The starting design was a 118-residue nanobody, modelled against an archaeal TfoX family protein. Numbering runs sequentially along each chain and follows no antibody scheme.

Target: MADVAELKAALVAALSPLDGITWKRMFGCDAVFYNDMIFALVWKEGRLGLKYTEPEDFAERMAHSGSDRWSPGGRTTKHWILIPSSVAESTSQLSGWASIAHATIL

Starting nanobody: QVQLVESGGGLVQPGGSLRLSCVASGFTISRYIMNWFRQAPGKEREFVAGVNLIYNFTYYADSVKGRFTVSRDDAKNTVYLQMNSLKPEDTGVYYCKRIGRRGIPSLWGQGTQVTVSS

Modelled complex:
């Protein structure tokens, strides 16, 4: 089970090829922005969250085993997915998933 | 009209190699993320490999990492999938996909058949 610090390091590594990435505290956790638009976060329950505003991208990612809707405080969000641990543990897969989330805000 | 056209599929023996091409028309690939997917008969389409052409980095499914390589040729507006050490499990129709962006929908190619059989 990866802890929050390990997950943040994994996300930093996966995003390293991208320019213009900024980190801010939001929702009580570390969150990632591009052009002032949030697209990723390190959730306090040891999960990574990615935002997919395009319905096809969202549906494709939710179909993966281990994906969950992000429901902070019991309220399910419209565009956020807590990604499978298997994806988060693979830098290559995480880079791909994060790239698609990033593309929706370009 | 925008489209993606895959080619380079065929019949190959286990351990062999193939190079697939995905030629884009109606848009320039350099501003997009391009993925390869495959679908075996009776199975769901699965991710294989991709490239972020904006920032020029590649990523792979664990099942193909080390055997498959994605590359590009901007002059030909083409993305390639080099497939080495092919296994029967790699059999399927291979599709390229332009990942959608805000205001621009995703685009799928028609697919090219890859068969790995003794």
């Amino acid at each position: 089970m990866a802890d929050v610090a390990e997950l943040k390091a994994a996300l930093v590594a996966a995003l390293s090829p991208l320019d213009g990435i900024t980190w801010k505290r939001m929702f009580g956790c570390d969150a990632v922005f591009y052009n002032d638009m949030i697209f990723a976060l390190v959730w306090k329950e040891g999960r990574l969250g990615l935002k997919y505003t395009e319905p096809e991208d969202f549906a494709e990612r939710m179909a993966h085993s281990g994906s969950d809707r992000w429901s902070p405080g019991g309220r399910t969000t419209k565009h956020w997915i807590l990604i499978p641990s298997s994806v988060a543990e693979s830098t290559s897969q995480l880079s791909g998933w994060a790239s698609i989330a990033h593309a929706t805000i370009l | 009209q925008v489209q993606l056209v895959e080619s380079g599929g065929g019949l190959v023996q286990p351990g062999g190699s193939l190079r697939l091409s995905c030629v884009a028309s109606g848009f320039t690939i350099s501003r997009y993320i391009m993925n390869w997917f495959r679908q075996a008969p009776g199975k769901e389409r699965e991710f294989v490999a991709g490239v972020n052409l904006i920032y020029n980095f590649t990523y792979y499914a664990d099942s193909v990492k080390g055997r498959f390589t994605v590359s590009r040729d901007d002059a030909k507006n083409t993305v390639y999938l080099q497939m080495n050490s092919l296994k029967p499990e790699d059999t399927g129709v291979y599709y390229c996909k332009r990942i959608g962006r805000r205001g621009i929908p995703s685009l799928w190619g028609q697919g090219t058949q890859v068969t790995v059989s003794s």

The binding outcomes here were assigned by assessing interfaces in predicted structures, so neither structures nor outcomes are measurements.

In the starting model, Tyr55 and Phe57 of CDR2 lay against the target loop Pro17–Asp19. The binder's Tyr59, Ile33 and Ile99 followed a target helix through Ser92, Gly96, Ser99 and Ile100, while framework residues Tyr60 and Asp62 hydrogen-bonded to target Ser92 and Gln93. On another helix, target Glu56 and Glu60 formed salt bridges with the binder's Lys97, and Glu56 also accepted hydrogen bonds from the binder's Ser106 and Trp108. This design was the first baseline.

The first step made two CDR3 substitutions, I99S and R102P. Ile99 had packed on target Ile100, and Arg102 had grazed target Met37, Glu54 and Ala103–Leu106. The pair was predicted to impair binding. No reliable pose emerged, perhaps because serine offered little nonpolar surface or because proline constrained the loop.

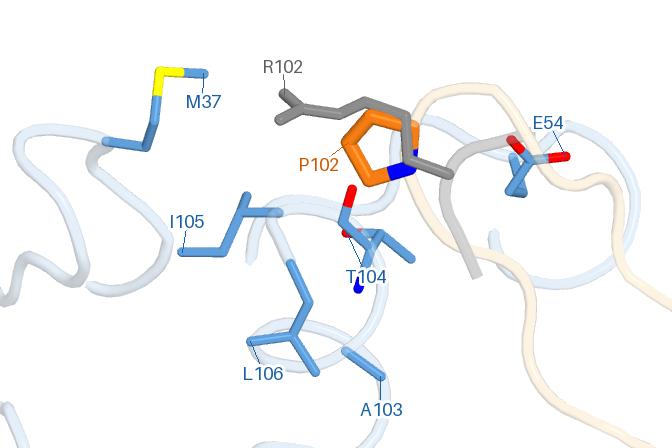
R102P beside target Met37, Glu54 and Ala103–Leu106, with the old side chain gray, the new one orange and target residues blue. The close-ups each come from a single predicted structure, whose polar contacts are dashed; the text counts only contacts that most of the models share.

Next came N52H in CDR2 with I99L. Asn52 had lightly touched target Leu18 and Ser99, and Ile99 had rested on target Ile100. The variant ranked worse and could not be placed with confidence. Histidine may have crowded the site, or leucine's different branching may have fitted poorly.

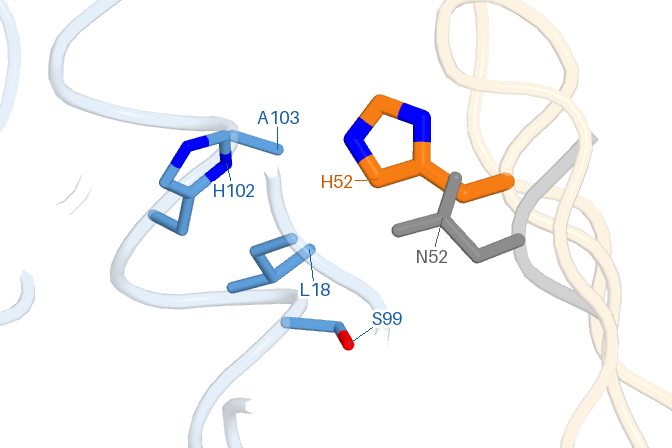
N52H with target Leu18, Ser99, His102 and Ala103.

The third step combined I33L, Y55K and G100H. Ile33 in CDR1 had packed on target Ser99, Tyr55 had covered target Leu18 and Asp19, and Gly100 in CDR3 had skimmed target Ala103. The set was predicted to be deleterious, and its pose was uncertain. Trading a flat ring for a flexible lysine was one possible cause among the three.

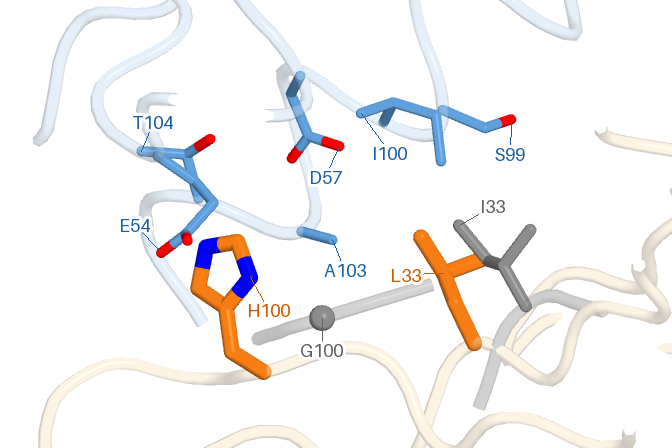
I33L and G100H with target Ser99, Ile100, Ala103 and Thr104.

N52S and Y55M altered the two CDR2 residues near target Leu18, the first a faint contact and the second a firm one. This variant ranked worse, without a dependable model of the complex. Methionine is hydrophobic but lacks tyrosine's ring and hydroxyl, and serine has less reach than asparagine, so either could have mattered.

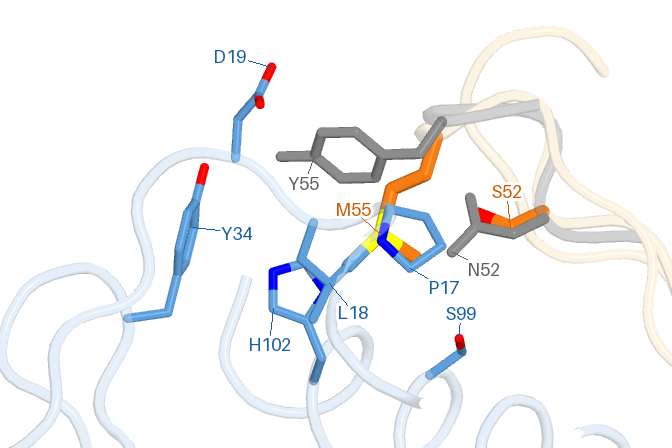
Y55M and N52S with target Pro17, Leu18, Asp19 and Ser99.

Y55N and Y59A replaced two CDR2 tyrosines, one on the target loop and the other over target Ser92 and Gly96. Predicted binding was impaired, and no clear arrangement was found. A glycine leaves a flat patch on a helix that a ring can cover, and alanine was probably too short to do so, although the ring at 55 had gone as well.

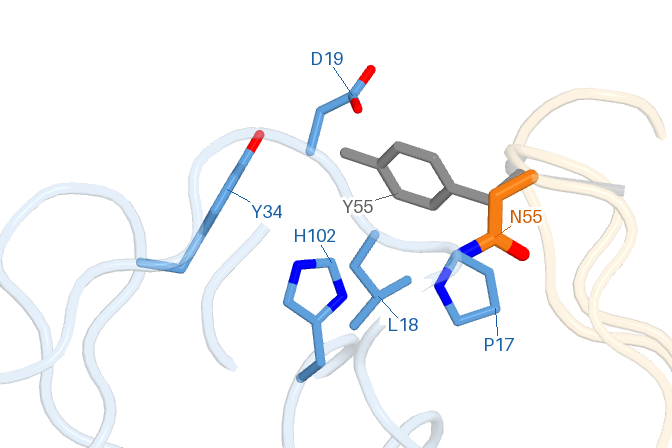
Y55N, laid onto the earlier design's pose, with target Pro17, Leu18 and Asp19.

The sixth step brought together Y59P, I99Y and G100S, at positions that had met target Ser92 and Gly96, Ile100, and (only just) Ala103, respectively. The combination ranked worse, and the docking was unresolved. Proline removes both a ring and a backbone hydrogen-bond donor, making it a plausible cause, but this step could not judge any substitution singly.

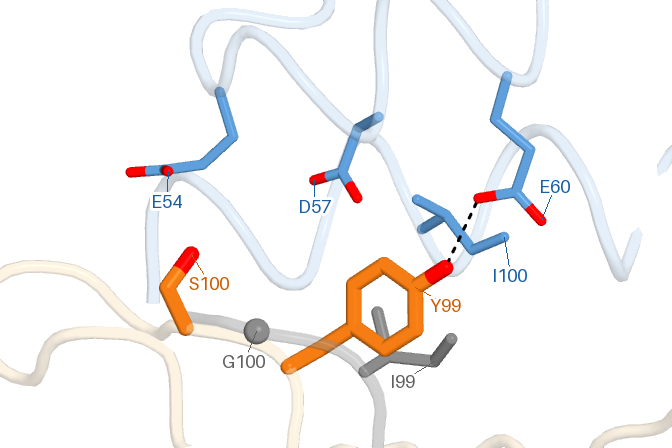
I99Y and G100S with target Glu54, Asp57, Glu60 and Ile100.

N52D and F57P followed. Asn52 had brushed target Leu18 and Ser99, while Phe57 had packed on target Pro17 and Leu18. They were predicted to be deleterious, with no trustworthy pose. A charge beside leucine could have been costly, as could losing an aromatic cover for that nonpolar patch.

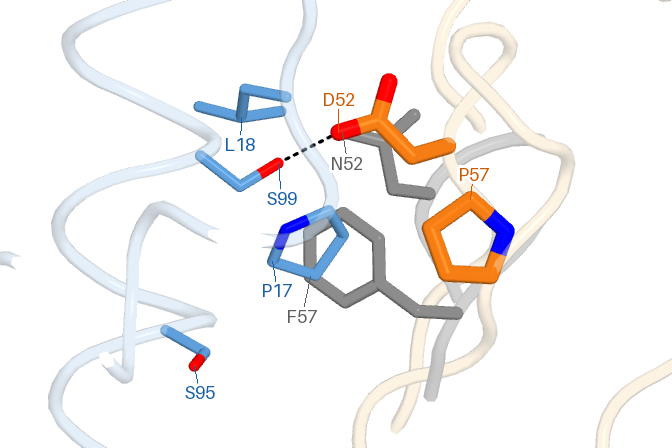
F57P and N52D with target Pro17, Leu18, Ser95 and Ser99.

Y55D, Y59F and R102A changed the binder's contacts with the target loop, with target Ser92 and Gly96, and, marginally, with the target's C-terminal end. The result ranked worse and gave no settled complex. Aspartate at 55 would have faced target Asp19, so repulsion was a reasonable suspect, though not an isolated one.

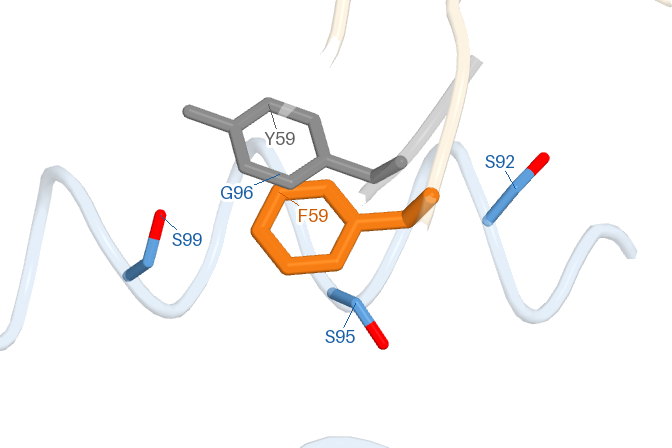
Y59F with target Ser92, Ser95, Gly96 and Ser99.

The ninth step joined F57I, Y59F and S106G. The two rings had lain on the target's Pro17–Leu18 and Ser92/Gly96 patches, and Ser106 in CDR3 had hydrogen-bonded to target Glu56. The substitutions were predicted to impair binding, and the binder's position was left in doubt. A ring and two hydroxyls disappeared together, so the cause remained open.

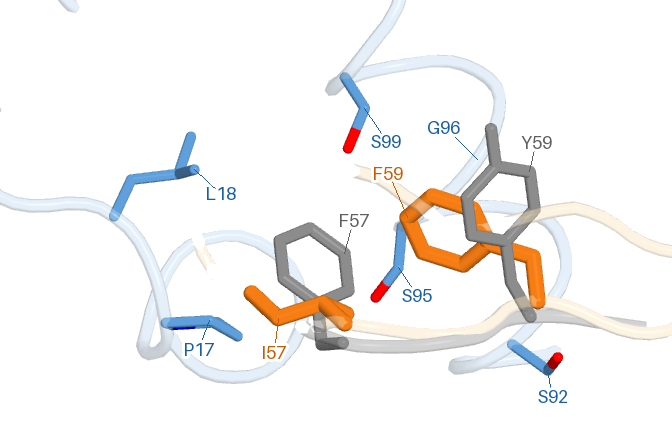
F57I and Y59F, laid onto the earlier design's pose, with target Pro17, Leu18, Ser92 and Gly96.

Y55E was then paired with G100I, replacing the ring on target Leu18 and Asp19 and the glycine close to target Ala103. This ranked worse, again lacking a credible pose. Glutamate may have been repelled by target Asp19, and a branched residue may have restricted CDR3 where glycine had left it free.

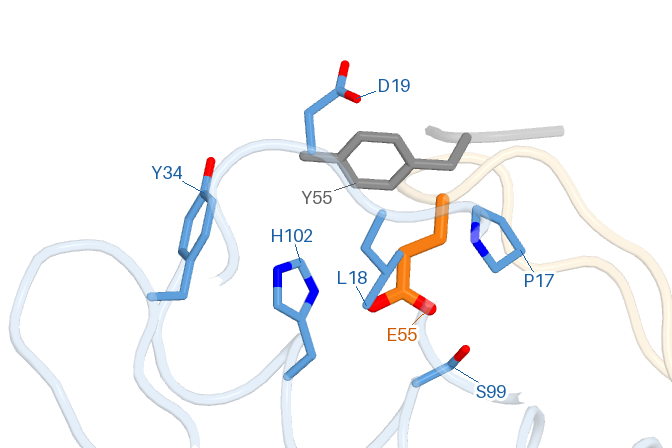
Y55E, laid onto the earlier design's pose, with target Pro17, Leu18, Asp19 and His102.

I33E was tested alone, at the CDR1 position that had packed on target Ser99. It was predicted to be deleterious, and the complex could not be modelled reliably. The likely reason was the cost of burying a charge against the target's uncharged Ser99, Ile100 and Ala103.

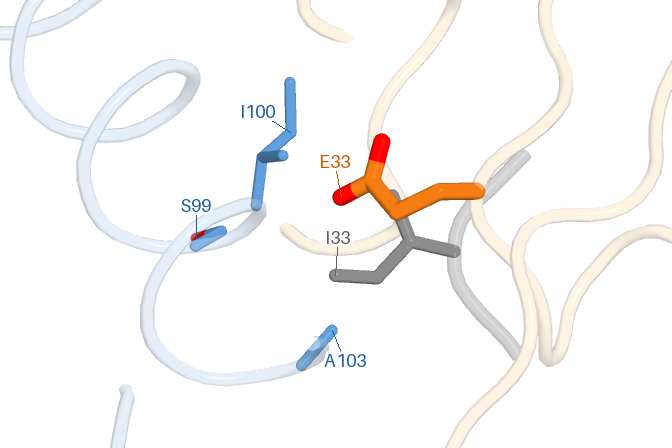
I33E with target Ser99, Ile100 and Ala103.

The twelfth step applied F57W, Y59L and S106T to the residues that had contacted target Pro17 and Leu18, Ser92 and Gly96, and Glu56, respectively. The variant ranked worse, with an uncertain placement. Each substitution kept some of the old chemistry but changed its shape, which suggested that shape mattered at one or more of these sites.

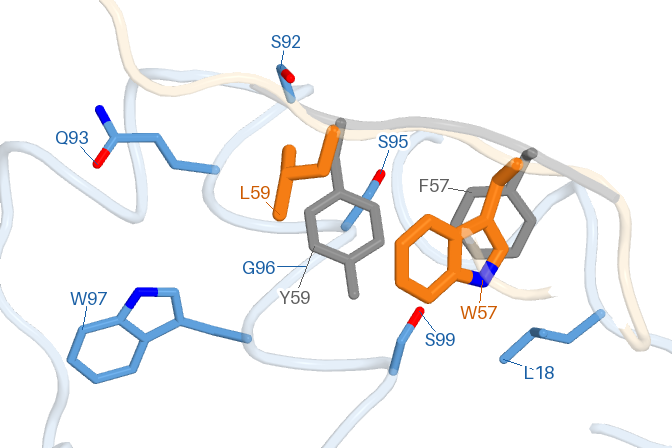
F57W and Y59L, laid onto the earlier design's pose, with target Leu18, Ser92, Gly96 and Ser99.

R102K and S106A addressed the arginine loosely touching the target's C-terminal end and the serine bonded to target Glu56. The pair was predicted to be neutral, and the starting design remained the baseline. Lys102 grazed target Ala103, Thr104 and Leu106, while Ala106 stayed near Glu56 without the hydrogen bond. That bond therefore appeared dispensable.

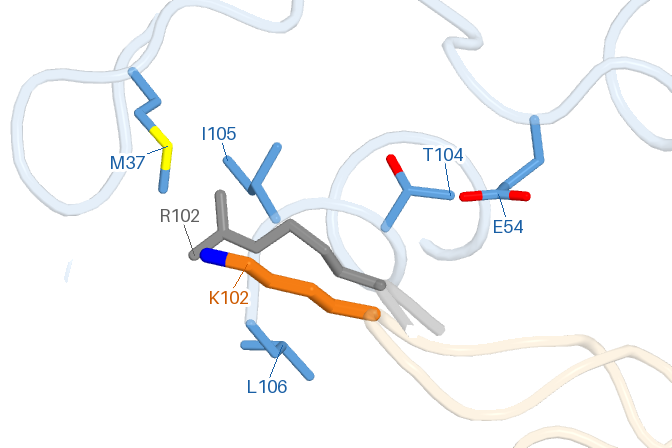
R102K with target Met37, Glu54 and Thr104–Leu106.

I99L was next tried by itself, changing the contact with target Ile100. It was predicted to impair binding and yielded no convincing pose. Leucine is about as large and hydrophobic as isoleucine, so those properties alone seemed insufficient here. This substitution could also have accounted for the second step's result without N52H.

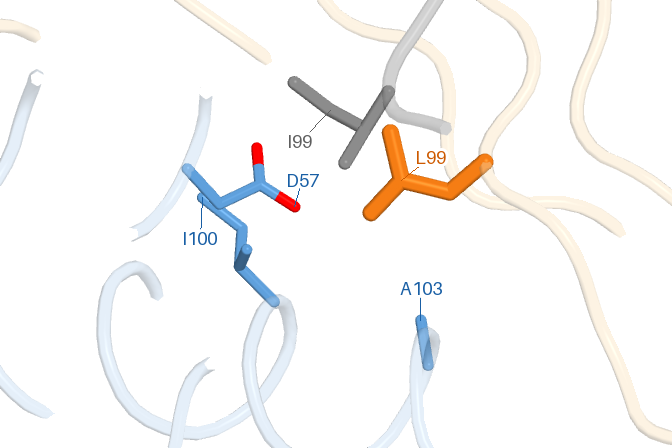
I99L with target Asp57, Ile100 and Ala103.

The fifteenth step combined I33V, I99Y and S106G, where the old residues had packed on target Ser99, packed on target Ile100 and bonded to target Glu56. The variant ranked better and became the baseline. Val33 still met Ser99, and Gly106 made no lasting contact. Tyr99 kept Ile100, extended to target Asp57 and Glu60, and hydrogen-bonded to Glu60. Elsewhere, the binder's Asn52 gained packing and a hydrogen bond with target Ser99, while its Asp62 lost the bond to target Gln93.

Tyrosine's ability to span nonpolar and charged surfaces was a plausible explanation, though the three substitutions shared the credit. I99Y and S106G had each appeared in a lower-ranked variant, so those earlier results probably reflected their companions.

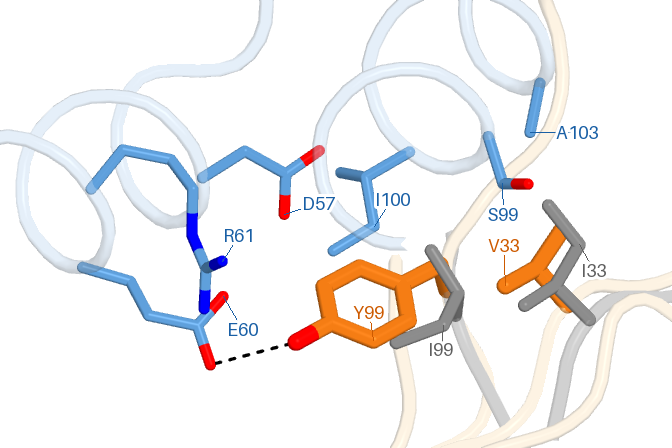
I99Y and I33V with target Asp57, Glu60, Arg61, Ser99 and Ile100.

N35D was introduced on this baseline, at a CDR1 position that only brushed target Ile100. It was predicted to improve binding greatly and was carried forward. Asp35 touched Ile100 just as lightly, but the binder's Tyr99 left target Glu60 and hydrogen-bonded to target Arg61. The added charge may have acted indirectly by repositioning CDR3, since Asp35's own contact did not explain so large a change.

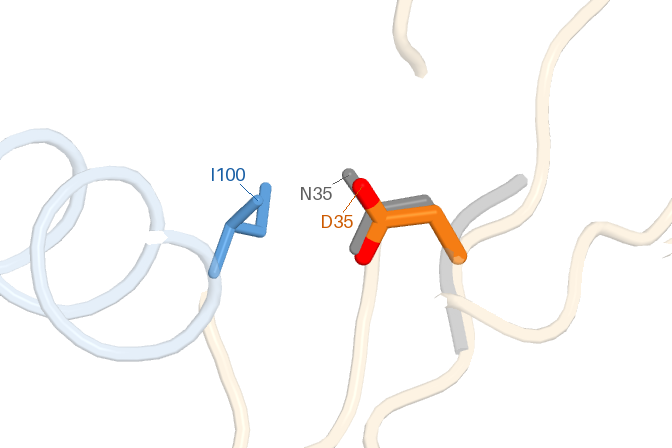
N35D with target Ile100.

Y55I then replaced the tyrosine that, in the new baseline, packed on target Pro17, Leu18 and Asp19. It ranked far worse and was dropped. Ile55 reached only Leu18. The binder's Phe57 lost Leu18, and its Tyr99 lost both the packing on target Asp57 and the bond to target Arg61. New contacts from the binder's Val33, Ile54 and Gly103, to target Ile100, Ala103 and Glu54 respectively, did not compensate. The ring at 55 seemed to hold the wider interface in position, consistent with every earlier replacement there.

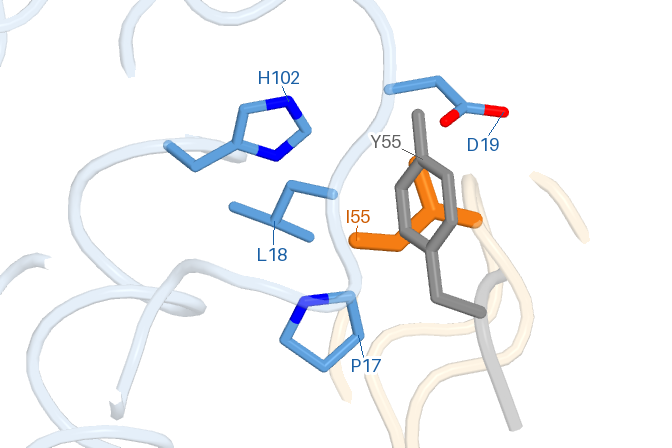
Y55I with target Pro17, Leu18, Asp19 and His102.

I54K in CDR2 and R101Y in CDR3 changed two residues near target Leu106, which Ile54 had grazed and Arg101 had packed against. The pair was predicted to be beneficial and became the baseline. Lys54 had no stable contact, and Tyr101 merely skimmed target Ala103. The binder's Phe57 gained packing on target Ser99 and its Tyr99 on target Arg61, while its Val33 left target Ser99 and its Arg102 left target Met37. A small reseating may have been responsible, as neither new side chain offered a direct explanation.

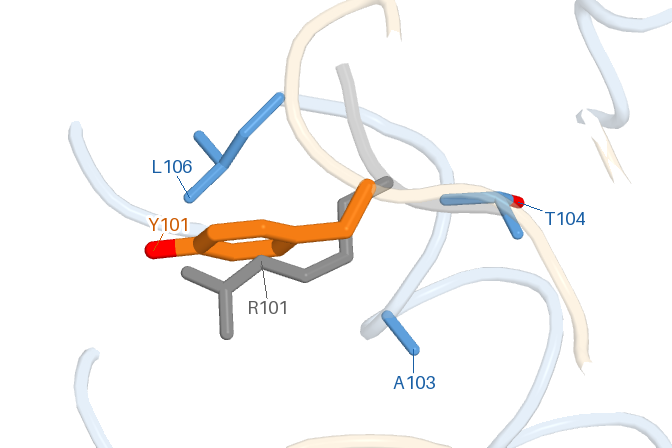
R101Y with target Ala103, Thr104 and Leu106.

That baseline was the best design overall. It carried I33V, N35D, I54K, I99Y, R101Y and S106G, ranked far better than the start, and had a confidently predicted interface.

Final nanobody: QVQLVESGGGLVQPGGSLRLSCVASGFTISRYVMDWFRQAPGKEREFVAGVNLKYNFTYYADSVKGRFTVSRDDAKNTVYLQMNSLKPEDTGVYYCKRYGYRGIPGLWGQGTQVTVSS

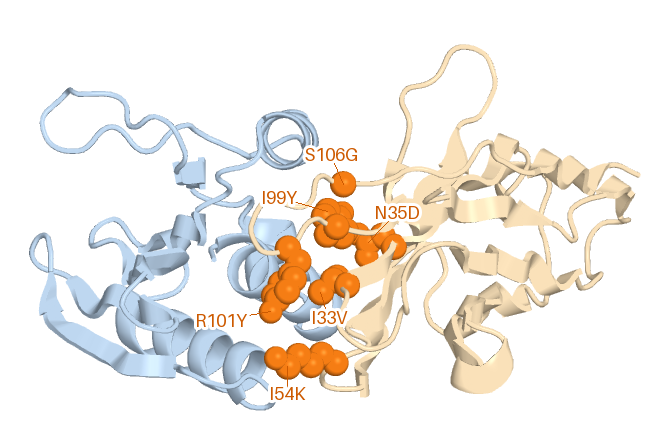
The whole final complex, with the target pale blue, the binder pale orange and the side chains that differ from the start as orange spheres.

For this target, the predictions favored an aromatic CDR2 face. Tyr55 had the clearest support, finally packing on target Leu18, Asp19 and His102 and hydrogen-bonding to Asp19. Phe57 covered target Pro17, Leu18, Ser95 and Ser99, Tyr59 covered target Ser92 and Gly96, and Asn52 bonded to target Ser99. Every variant that replaced one of those three ranked worse, although none was changed alone.

The target's charged helix was matched by Lys97, which formed salt bridges with Glu56, Asp57 and Glu60, and by framework Trp108 and Phe37 against Glu56 and Glu60. At the other end of the site, the binder's Tyr60 backbone bonded to target Ser92, and its Asp62 to target Ser90 and Gln93. None of these positions was varied. Between the helices, the models favored a compact nonpolar residue at binder position 33, aspartate at 35, and tyrosine at 99, where it reached from target Ile100 and Thr104 to Asp57 and Arg61. Binder position 106 needed no hydroxyl.

The predictions argued against glutamate at 33, leucine at 99 and giving up the tyrosine at 55. Less firmly, they also disfavored proline at the contact positions and any replacement of the binder's Gly100.